The target is a bacterial DUF4926 domain-containing protein.

Target sequence: MKPKPINLLDVVALTVDIPEYNLWQGQVGTVVEVLAKGAAFEVEFTDSRTGQTYESVGLRPEQLMVLHFEPLSPDAKAVMLPSLL

Starting antibody Fv: VH: EVQLVESGGGLVKPGGSLRLSCAASGFNVGKSYMHWVRQTPEKRLEWVATISPGEGDTYFPDSVKGRFTISRDNAKNSLYLQMNSLRAEDTAVYYCARAPSLLGDPNPLGLMVWGQGTTVTVSS VL: DIVMTQTPLSLSVTPGQPASISCKSSQRIVNSNGNEALNWYLQKPGQSPQLLIYYADNRRSGVPDRFSGSGSGTDFTLKISRVEAEDVGVYYCMQLIDGRATFGGGTKVEIK

This is the structural model for those sequences.
Amino acid sequence: MKPKPINLLDVVALTVDIPEYNLWQGQVGTVVEVLAKGAAFEVEFTDSRTGQTYESVGLRPEQLMVLHFEPLSPDAKAVMLPSLL
Amino acid sequence: EVQLVESGGGLVKPGGSLRLSCAASGFNVGKSYMHWVRQTPEKRLEWVATISPGEGDTYFPDSVKGRFTISRDNAKNSLYLQMNSLRAEDTAVYYCARAPSLLGDPNPLGLMVWGQGTTVTVSS
Amino acid sequence: DIVMTQTPLSLSVTPGQPASISCKSSQRIVNSNGNEALNWYLQKPGQSPQLLIYYADNRRSGVPDRFSGSGSGTDFTLKISRVEAEDVGVYYCMQLIDGRATFGGGTKVEIK
């Protein structure tokens, strides 16, 4: 299966530019509504510094990539410096 | 979070005017269908104005057409309802509401975000 | 304008029993994408209206699955499979076509 399922509260990134909304590929948002039985999703884009939502727009699955990021374990060996690799 | 906050309601005599404001946050008012809906003392809901995204086409029912205008200020991210020649039957709680649509789809889904409402009373 | 006729005007329901609300439009309310442009709203006491269902049968996220919508063309139904105390309020149907909207007259649901 090529596209991964997108669920409510998933963190997603844009896979395309949407210039009319001043949204660009790679910008990160959160799914706040599953629309049309999973055919589309309302995504809120939030400023990471302030926590404020600056845009909310209904997007199709092909415009989105589900992000998976897990924090490092407190006991993880020196992996807290991956940028040195 | 998406939020809407109405203001500007009050008491006005018949024939008077009021301007209602709706402050929006979390989205751009110019890129969404925006509506004014009123609730009468009898608890009926009545749609009273729409402004479309982009070009900003406006729509009104016959009951207010020619007396009410809807506008927005994208710089302040705010929606307005100018109400002129007010009548007793215009007495209501006025809500602003956002109807999102999917990107590239001109059809709004429904009024998903509502403000708390502002009360307009028209009486002598 | 499109007239929305809602029945009944009120319902008094024993907790846990089903409820059904009818909405009829004066004309077909299919939008340019072929979707039934019919919404259902609940207004709980002291609150703003909240959207429950759009496109006749699409539940908004967070709406319990005991709520279901159905219908097409001009005849639409909202069903609550088991009414709970938190479901008390006034239910409205609405059509939303071409930038215009029309609400039904409302149905008051209360617990007996």

None of these binders has been made or assayed, and all structures and binding effects are predictions.

The first variant changes M to D at heavy-chain position 112, in CDR-H3 (numbering is sequential along each chain). It is computed to be unfavorable relative to the starting design, which remains the reference. M112 lies against L35, a strand residue of the target, whereas the D112 variant cannot be placed reliably. A short, charged side chain is probably a poor partner for this hydrophobic spot.

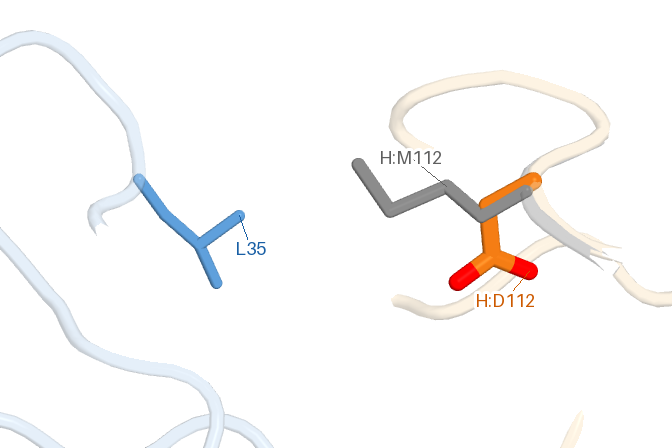
Heavy-chain M to D at position 112 beside target L35, with the old side chain in gray, the new one in orange and the target in blue. In every panel, a dashed line is a polar contact in that particular model; the text follows the consensus of the predictions, so the two can differ.

Changing M to F at heavy-chain position 112 is predicted to be advantageous, and this variant becomes the reference. F112 keeps the contact with target L35 and also rests against target E33. The broad aromatic ring seems to cover more of the strand surface than methionine does while remaining nonpolar.

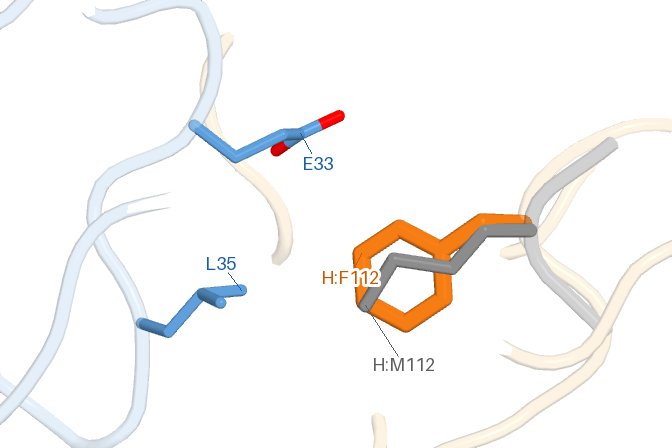
Heavy-chain M to F at position 112, with target E33 and L35.

The mutation of F to K at heavy-chain position 112 is disfavored by the calculation. K112 forms a salt bridge with target E33 but gives up target L35, and light-chain Y54 loses its contact with that leucine too. The charge pair apparently does not repay the loss of hydrophobic contact.

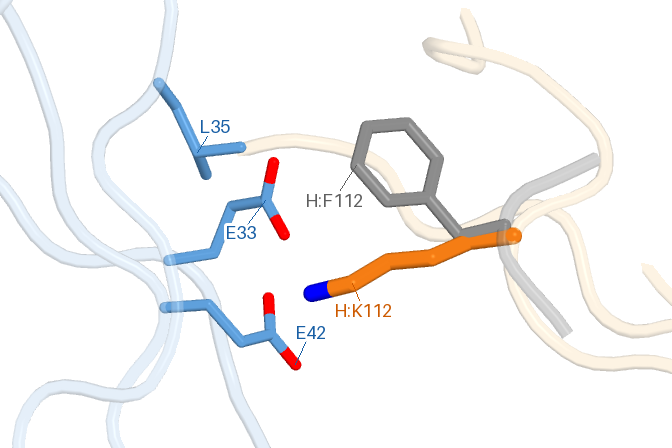
Heavy-chain F to K at position 112, with target E33, L35 and E42.

In CDR-H1, N to R at heavy-chain position 28 is predicted to be tolerated, with no clear gain, so N28 is retained. The backbone of N28 hydrogen-bonds to target E55. R28 instead makes a salt bridge with E55 and a hydrogen bond to the backbone of target Y21. The cost of ordering and desolvating a long side chain may offset these interactions.

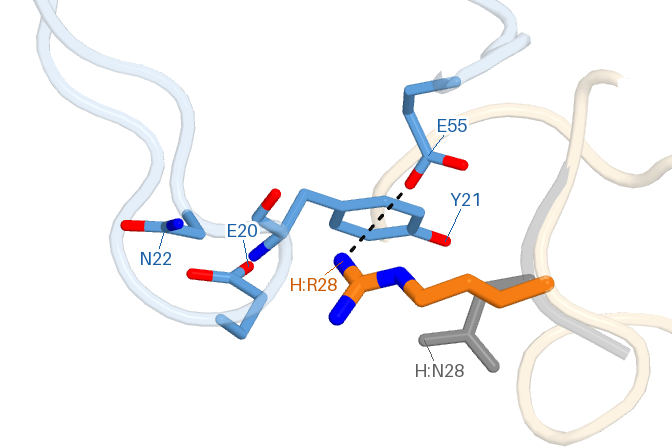
Heavy-chain N to R at position 28, with target E20, Y21, N22 and E55.

A variant with D to N at light-chain position 98, in CDR-L3, is computed to be neutral and is not carried forward. Neither residue has a persistent contact with the target, which is consistent with the charge here mattering little.

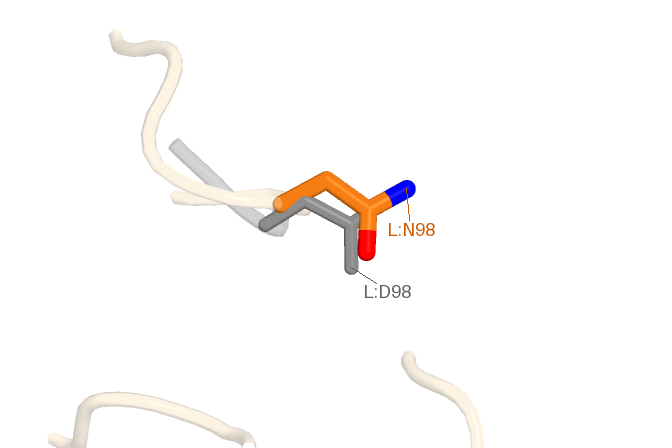
Light-chain D to N at position 98, with no target residue near enough to be drawn.

The change of V to F at heavy-chain position 29, in CDR-H1, is predicted to be severely damaging. V29 makes no lasting contact with the target, and the variant has no dependable bound model, so contacts do not explain the result. One possibility is that the larger ring distorts the loop and displaces neighbors that do reach the target.

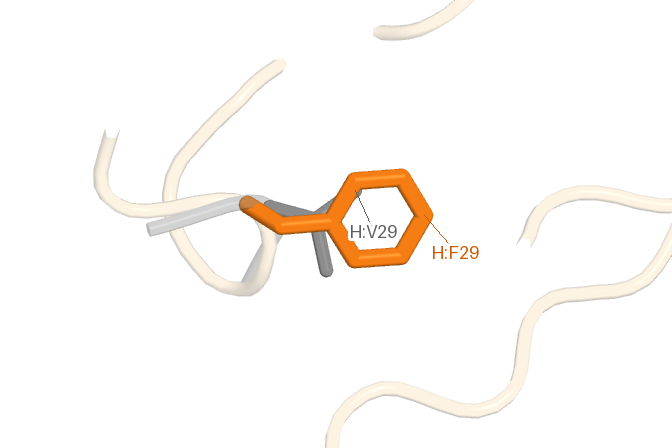
Heavy-chain V to F at position 29, with no target residue close enough to show.

With L to F at heavy-chain position 103, in CDR-H3, the antibody is about as likely to bind, by the model, and the reference is unchanged. L103 sits against target I18, Y21 and L59, and its backbone hydrogen-bonds to that of target G58. F103 preserves this bond and the contacts with I18 and Y21, exchanging L59 for target E20 in what appears to be an even trade.

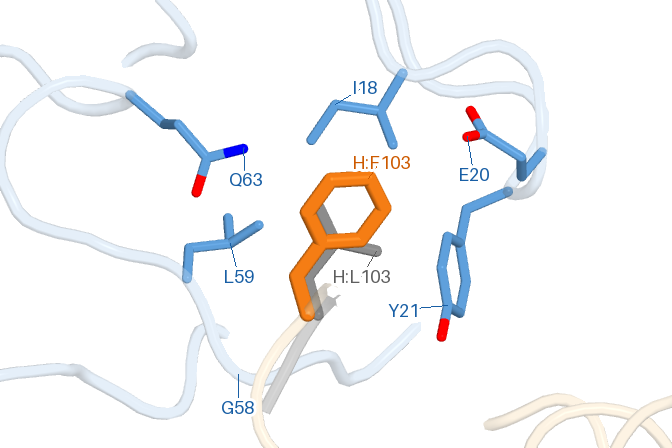
Heavy-chain L to F at position 103, with target I18, E20, Y21, G58 and L59.

The calculation is indifferent to K to D at heavy-chain position 31, in CDR-H1, and K31 stays. The lysine lies along target Y21 and hydrogen-bonds to the backbone of target E20. D31 loses the E20 bond but still contacts Y21, now bonding to it through its own backbone. It also meets the like-charged target E55, while heavy-chain N28 gains a hydrogen bond to that glutamate. The new bonds may balance the lost one and the repulsion.

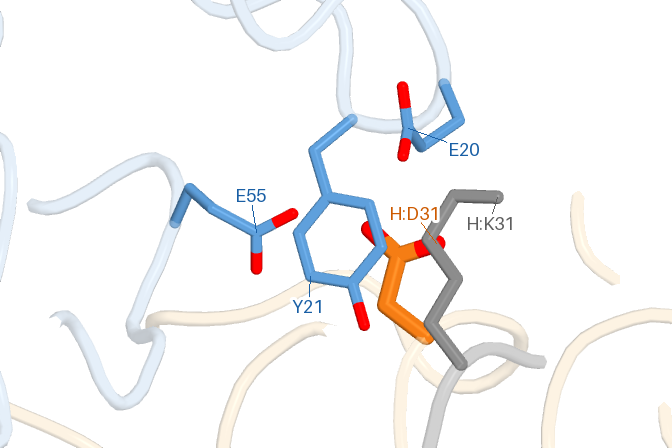
Heavy-chain K to D at position 31, with target E20, Y21 and E55.

At the base of CDR-H3, R to Q at heavy-chain position 98 is predicted to destabilize the complex greatly. R98 forms a salt bridge with target E42 and a hydrogen bond to the backbone of target S56. No trustworthy arrangement emerges for the variant. Glutamine is shorter and cannot supply the charge pair, which suggests that the arginine acts as an anchor.

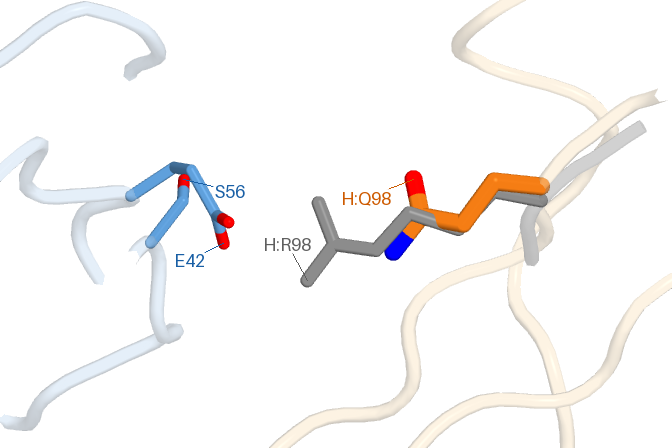
Heavy-chain R to Q at position 98, with target E42 and S56.

Mutating F to I at heavy-chain position 27, in CDR-H1, is computed to be unfavorable. F27 only grazes target E55 and S56, and the placement of the variant is uncertain. Such light contacts hardly account for the loss, so the ring may matter more as a support for its own loop.

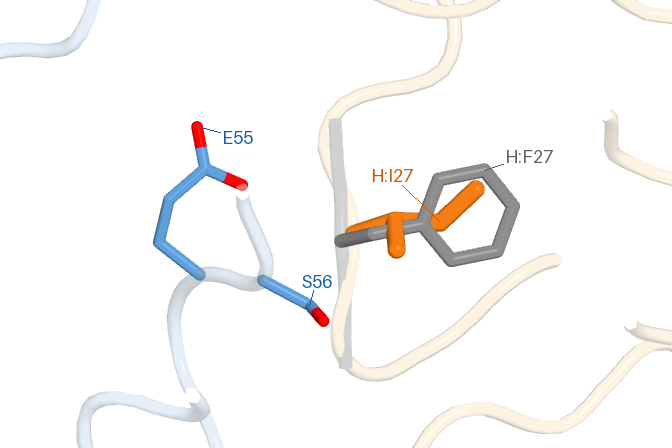
Heavy-chain F to I at position 27, with target E55 and S56.

The mutation of L to I at heavy-chain position 102, in CDR-H3, is strongly favored by the calculation and enters the reference. L102 contacts target L35 and A40, whereas I102 contacts A40 and the target loop residue R60. The backbone of heavy-chain L103 also gains a hydrogen bond to R60. Since the two side chains are isomers, shape is the likely cause: branching nearer the backbone may settle the loop where it can engage R60.

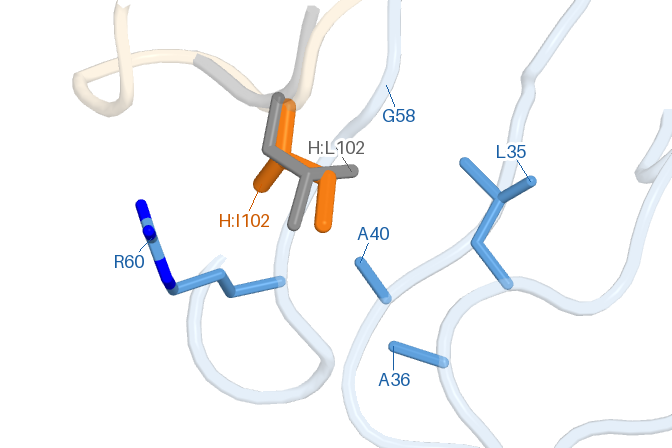
Heavy-chain L to I at position 102, with target L35, A40, G58 and R60.

A variant carrying F to N at heavy-chain position 112 is much less likely to bind, by the model. Where F112 covers target E33 and L35, N112 only brushes E33. Together with the aspartate and lysine variants, this points to a need for a large nonpolar side chain that reaches L35, since polar replacements fare poorly whatever their charge.

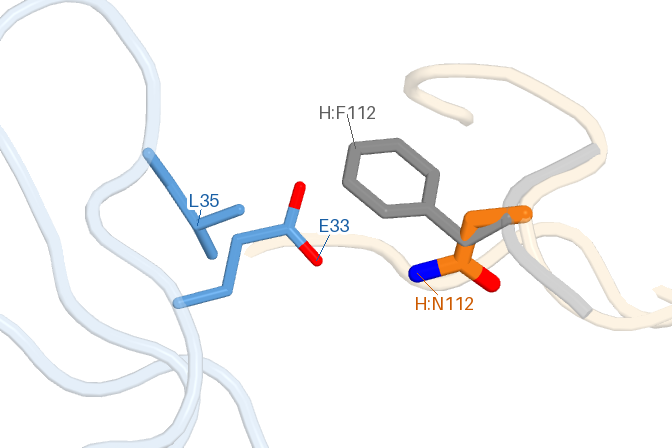
Heavy-chain F to N at position 112, with target E33 and L35.

Changing D to G at heavy-chain position 105, in CDR-H3, is computed to be highly unfavorable. D105 has only marginal contact with target R60, and G105 has no consistent target contact. The backbone of heavy-chain G104 gains a hydrogen bond to target Y21, but that of heavy-chain L103 loses its bond to R60. Glycine may let the loop rearrange, and removing a negative charge near R60 could add to the cost.

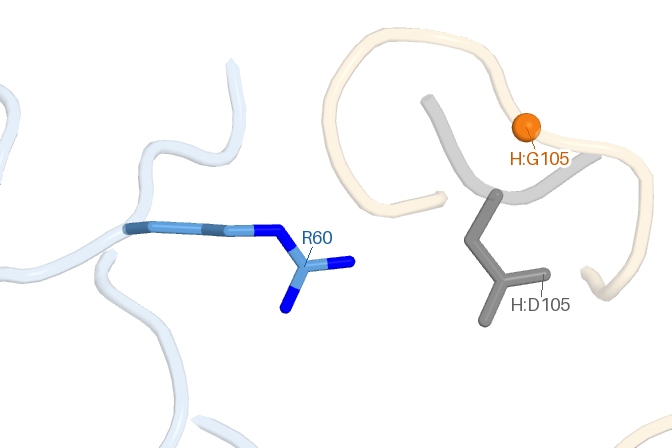
Heavy-chain D to G at position 105, with target R60.

In CDR-H1, G to A at heavy-chain position 26 is predicted to be damaging. In the reference, G26 skims the target from T53 through S56, whereas A26 presses on T53 alone. Even a methyl group may hinder a close approach to this strand, or the loop may need a backbone conformation that glycine adopts more easily.

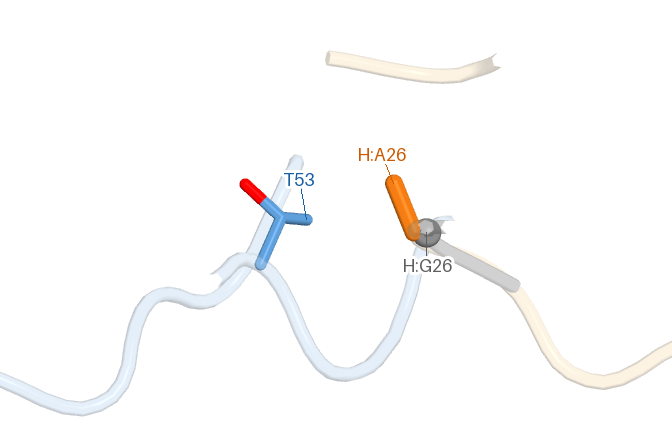
Heavy-chain G to A at position 26, with target T53.

The change of P to L at heavy-chain position 100, in CDR-H3, is predicted to stabilize the complex, and the variant becomes the reference. P100 scarcely reaches target E42, while L100 lies against it. Elsewhere, heavy-chain G26 gains a main-chain hydrogen bond with target E55. Leucine plausibly fills space that proline leaves open, although release of the proline's backbone constraint may also contribute.

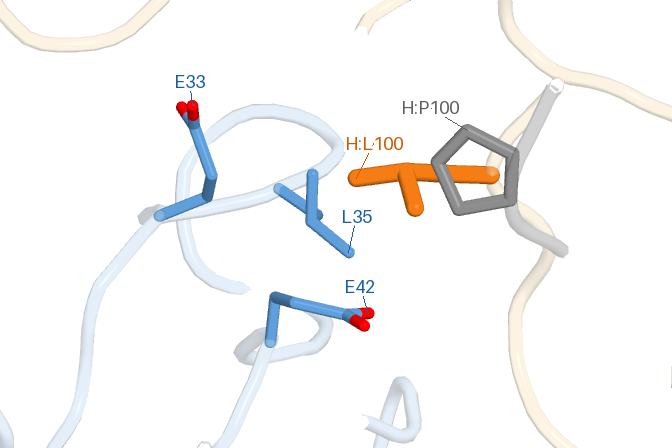
Heavy-chain P to L at position 100, with target E33, L35 and E42.

Mutating L to Y at heavy-chain position 103 is computed to make little difference, so leucine is kept. Y103 retains the contacts with target I18, Y21 and L59 and the backbone bonds to target G58 and R60. It also touches and hydrogen-bonds to target E20. As with phenylalanine, the site accepts a ring without rewarding it, perhaps because the added bond merely replaces one to water.

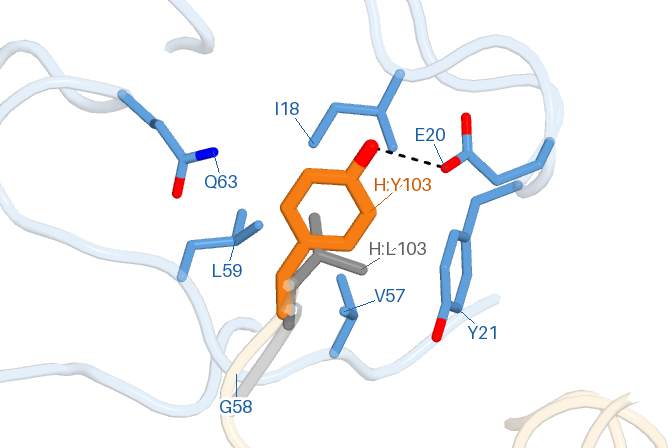
Heavy-chain L to Y at position 103, with target I18, E20, Y21, G58 and L59.

A variant with I to L at heavy-chain position 102 is strongly disfavored by the calculation. L102 returns to target L35 and A40 and leaves target R60. Heavy-chain L103 loses both its backbone bond to R60 and its contact with target L59, and light-chain N58 loses its bond to the backbone of target K37. The preference for isoleucine thus persists alongside heavy-chain L100, and its shape seems to influence how the wider interface is seated.

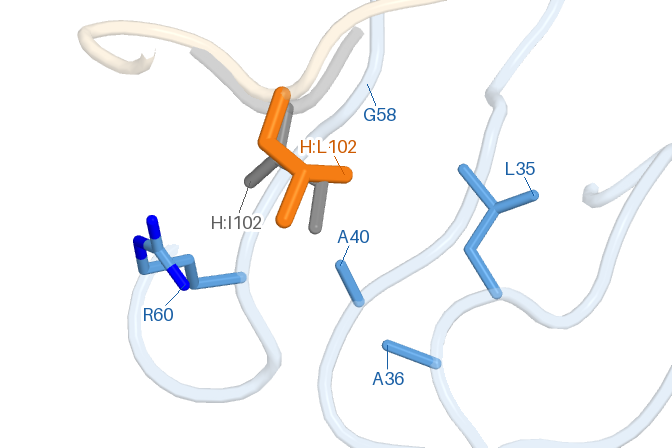
Heavy-chain I to L at position 102, with target L35, A40, G58 and R60.

The best design overall carries three heavy-chain mutations: P to L at position 100, L to I at position 102 and M to F at position 112. By the model, it is far more likely to bind than the starting design, and its interface is predicted with confidence.

Final sequence: VH: EVQLVESGGGLVKPGGSLRLSCAASGFNVGKSYMHWVRQTPEKRLEWVATISPGEGDTYFPDSVKGRFTISRDNAKNSLYLQMNSLRAEDTAVYYCARALSILGDPNPLGLFVWGQGTTVTVSS VL: DIVMTQTPLSLSVTPGQPASISCKSSQRIVNSNGNEALNWYLQKPGQSPQLLIYYADNRRSGVPDRFSGSGSGTDFTLKISRVEAEDVGVYYCMQLIDGRATFGGGTKVEIK

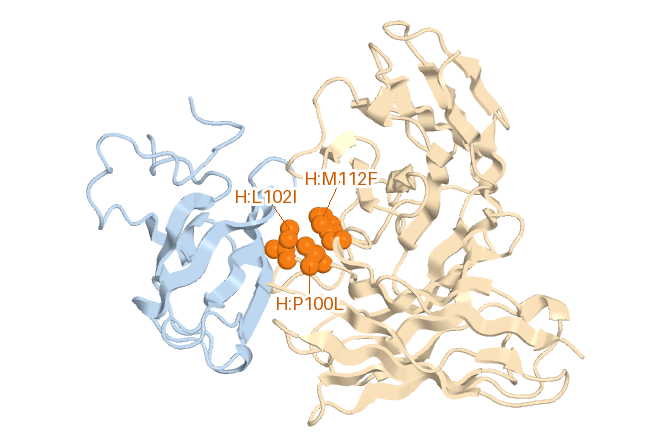
The whole final complex, with the target in pale blue, the binder in pale orange and the side chains that differ from the start as orange spheres.

Against this target, the predictions favor a CDR-H3 that combines a charged anchor with well-fitted hydrophobic side chains. In the heavy chain, they favor arginine at position 98 to pair with target E42, leucine over proline at 100 to rest against that glutamate, isoleucine over leucine at 102 to meet target A40 and R60, and phenylalanine at 112 to span target E33 and L35. Heavy-chain position 103 accepts leucine, phenylalanine or tyrosine against target I18 and Y21, with its backbone bonded to target G58 and, in the best design, R60.

Around this core, heavy-chain G26 pairs with the target backbone at E55 and S56, while heavy-chain positions 28 and 31 tolerate the charge changes tried. Light-chain D57 and R60 form modelled salt bridges with target K37 and E33, respectively, although no variant tests their importance.

The predictions disfavor polar or charged residues at heavy-chain position 112 and the loss of heavy-chain R98. They also argue for preserving heavy-chain G26, F27, V29 and D105, which probably shape the binding loops despite little or no side-chain contact with the target. An added salt bridge or hydrogen bond is not enough in itself: every predicted gain here comes from a nonpolar replacement in CDR-H3 that appears to fit the target better.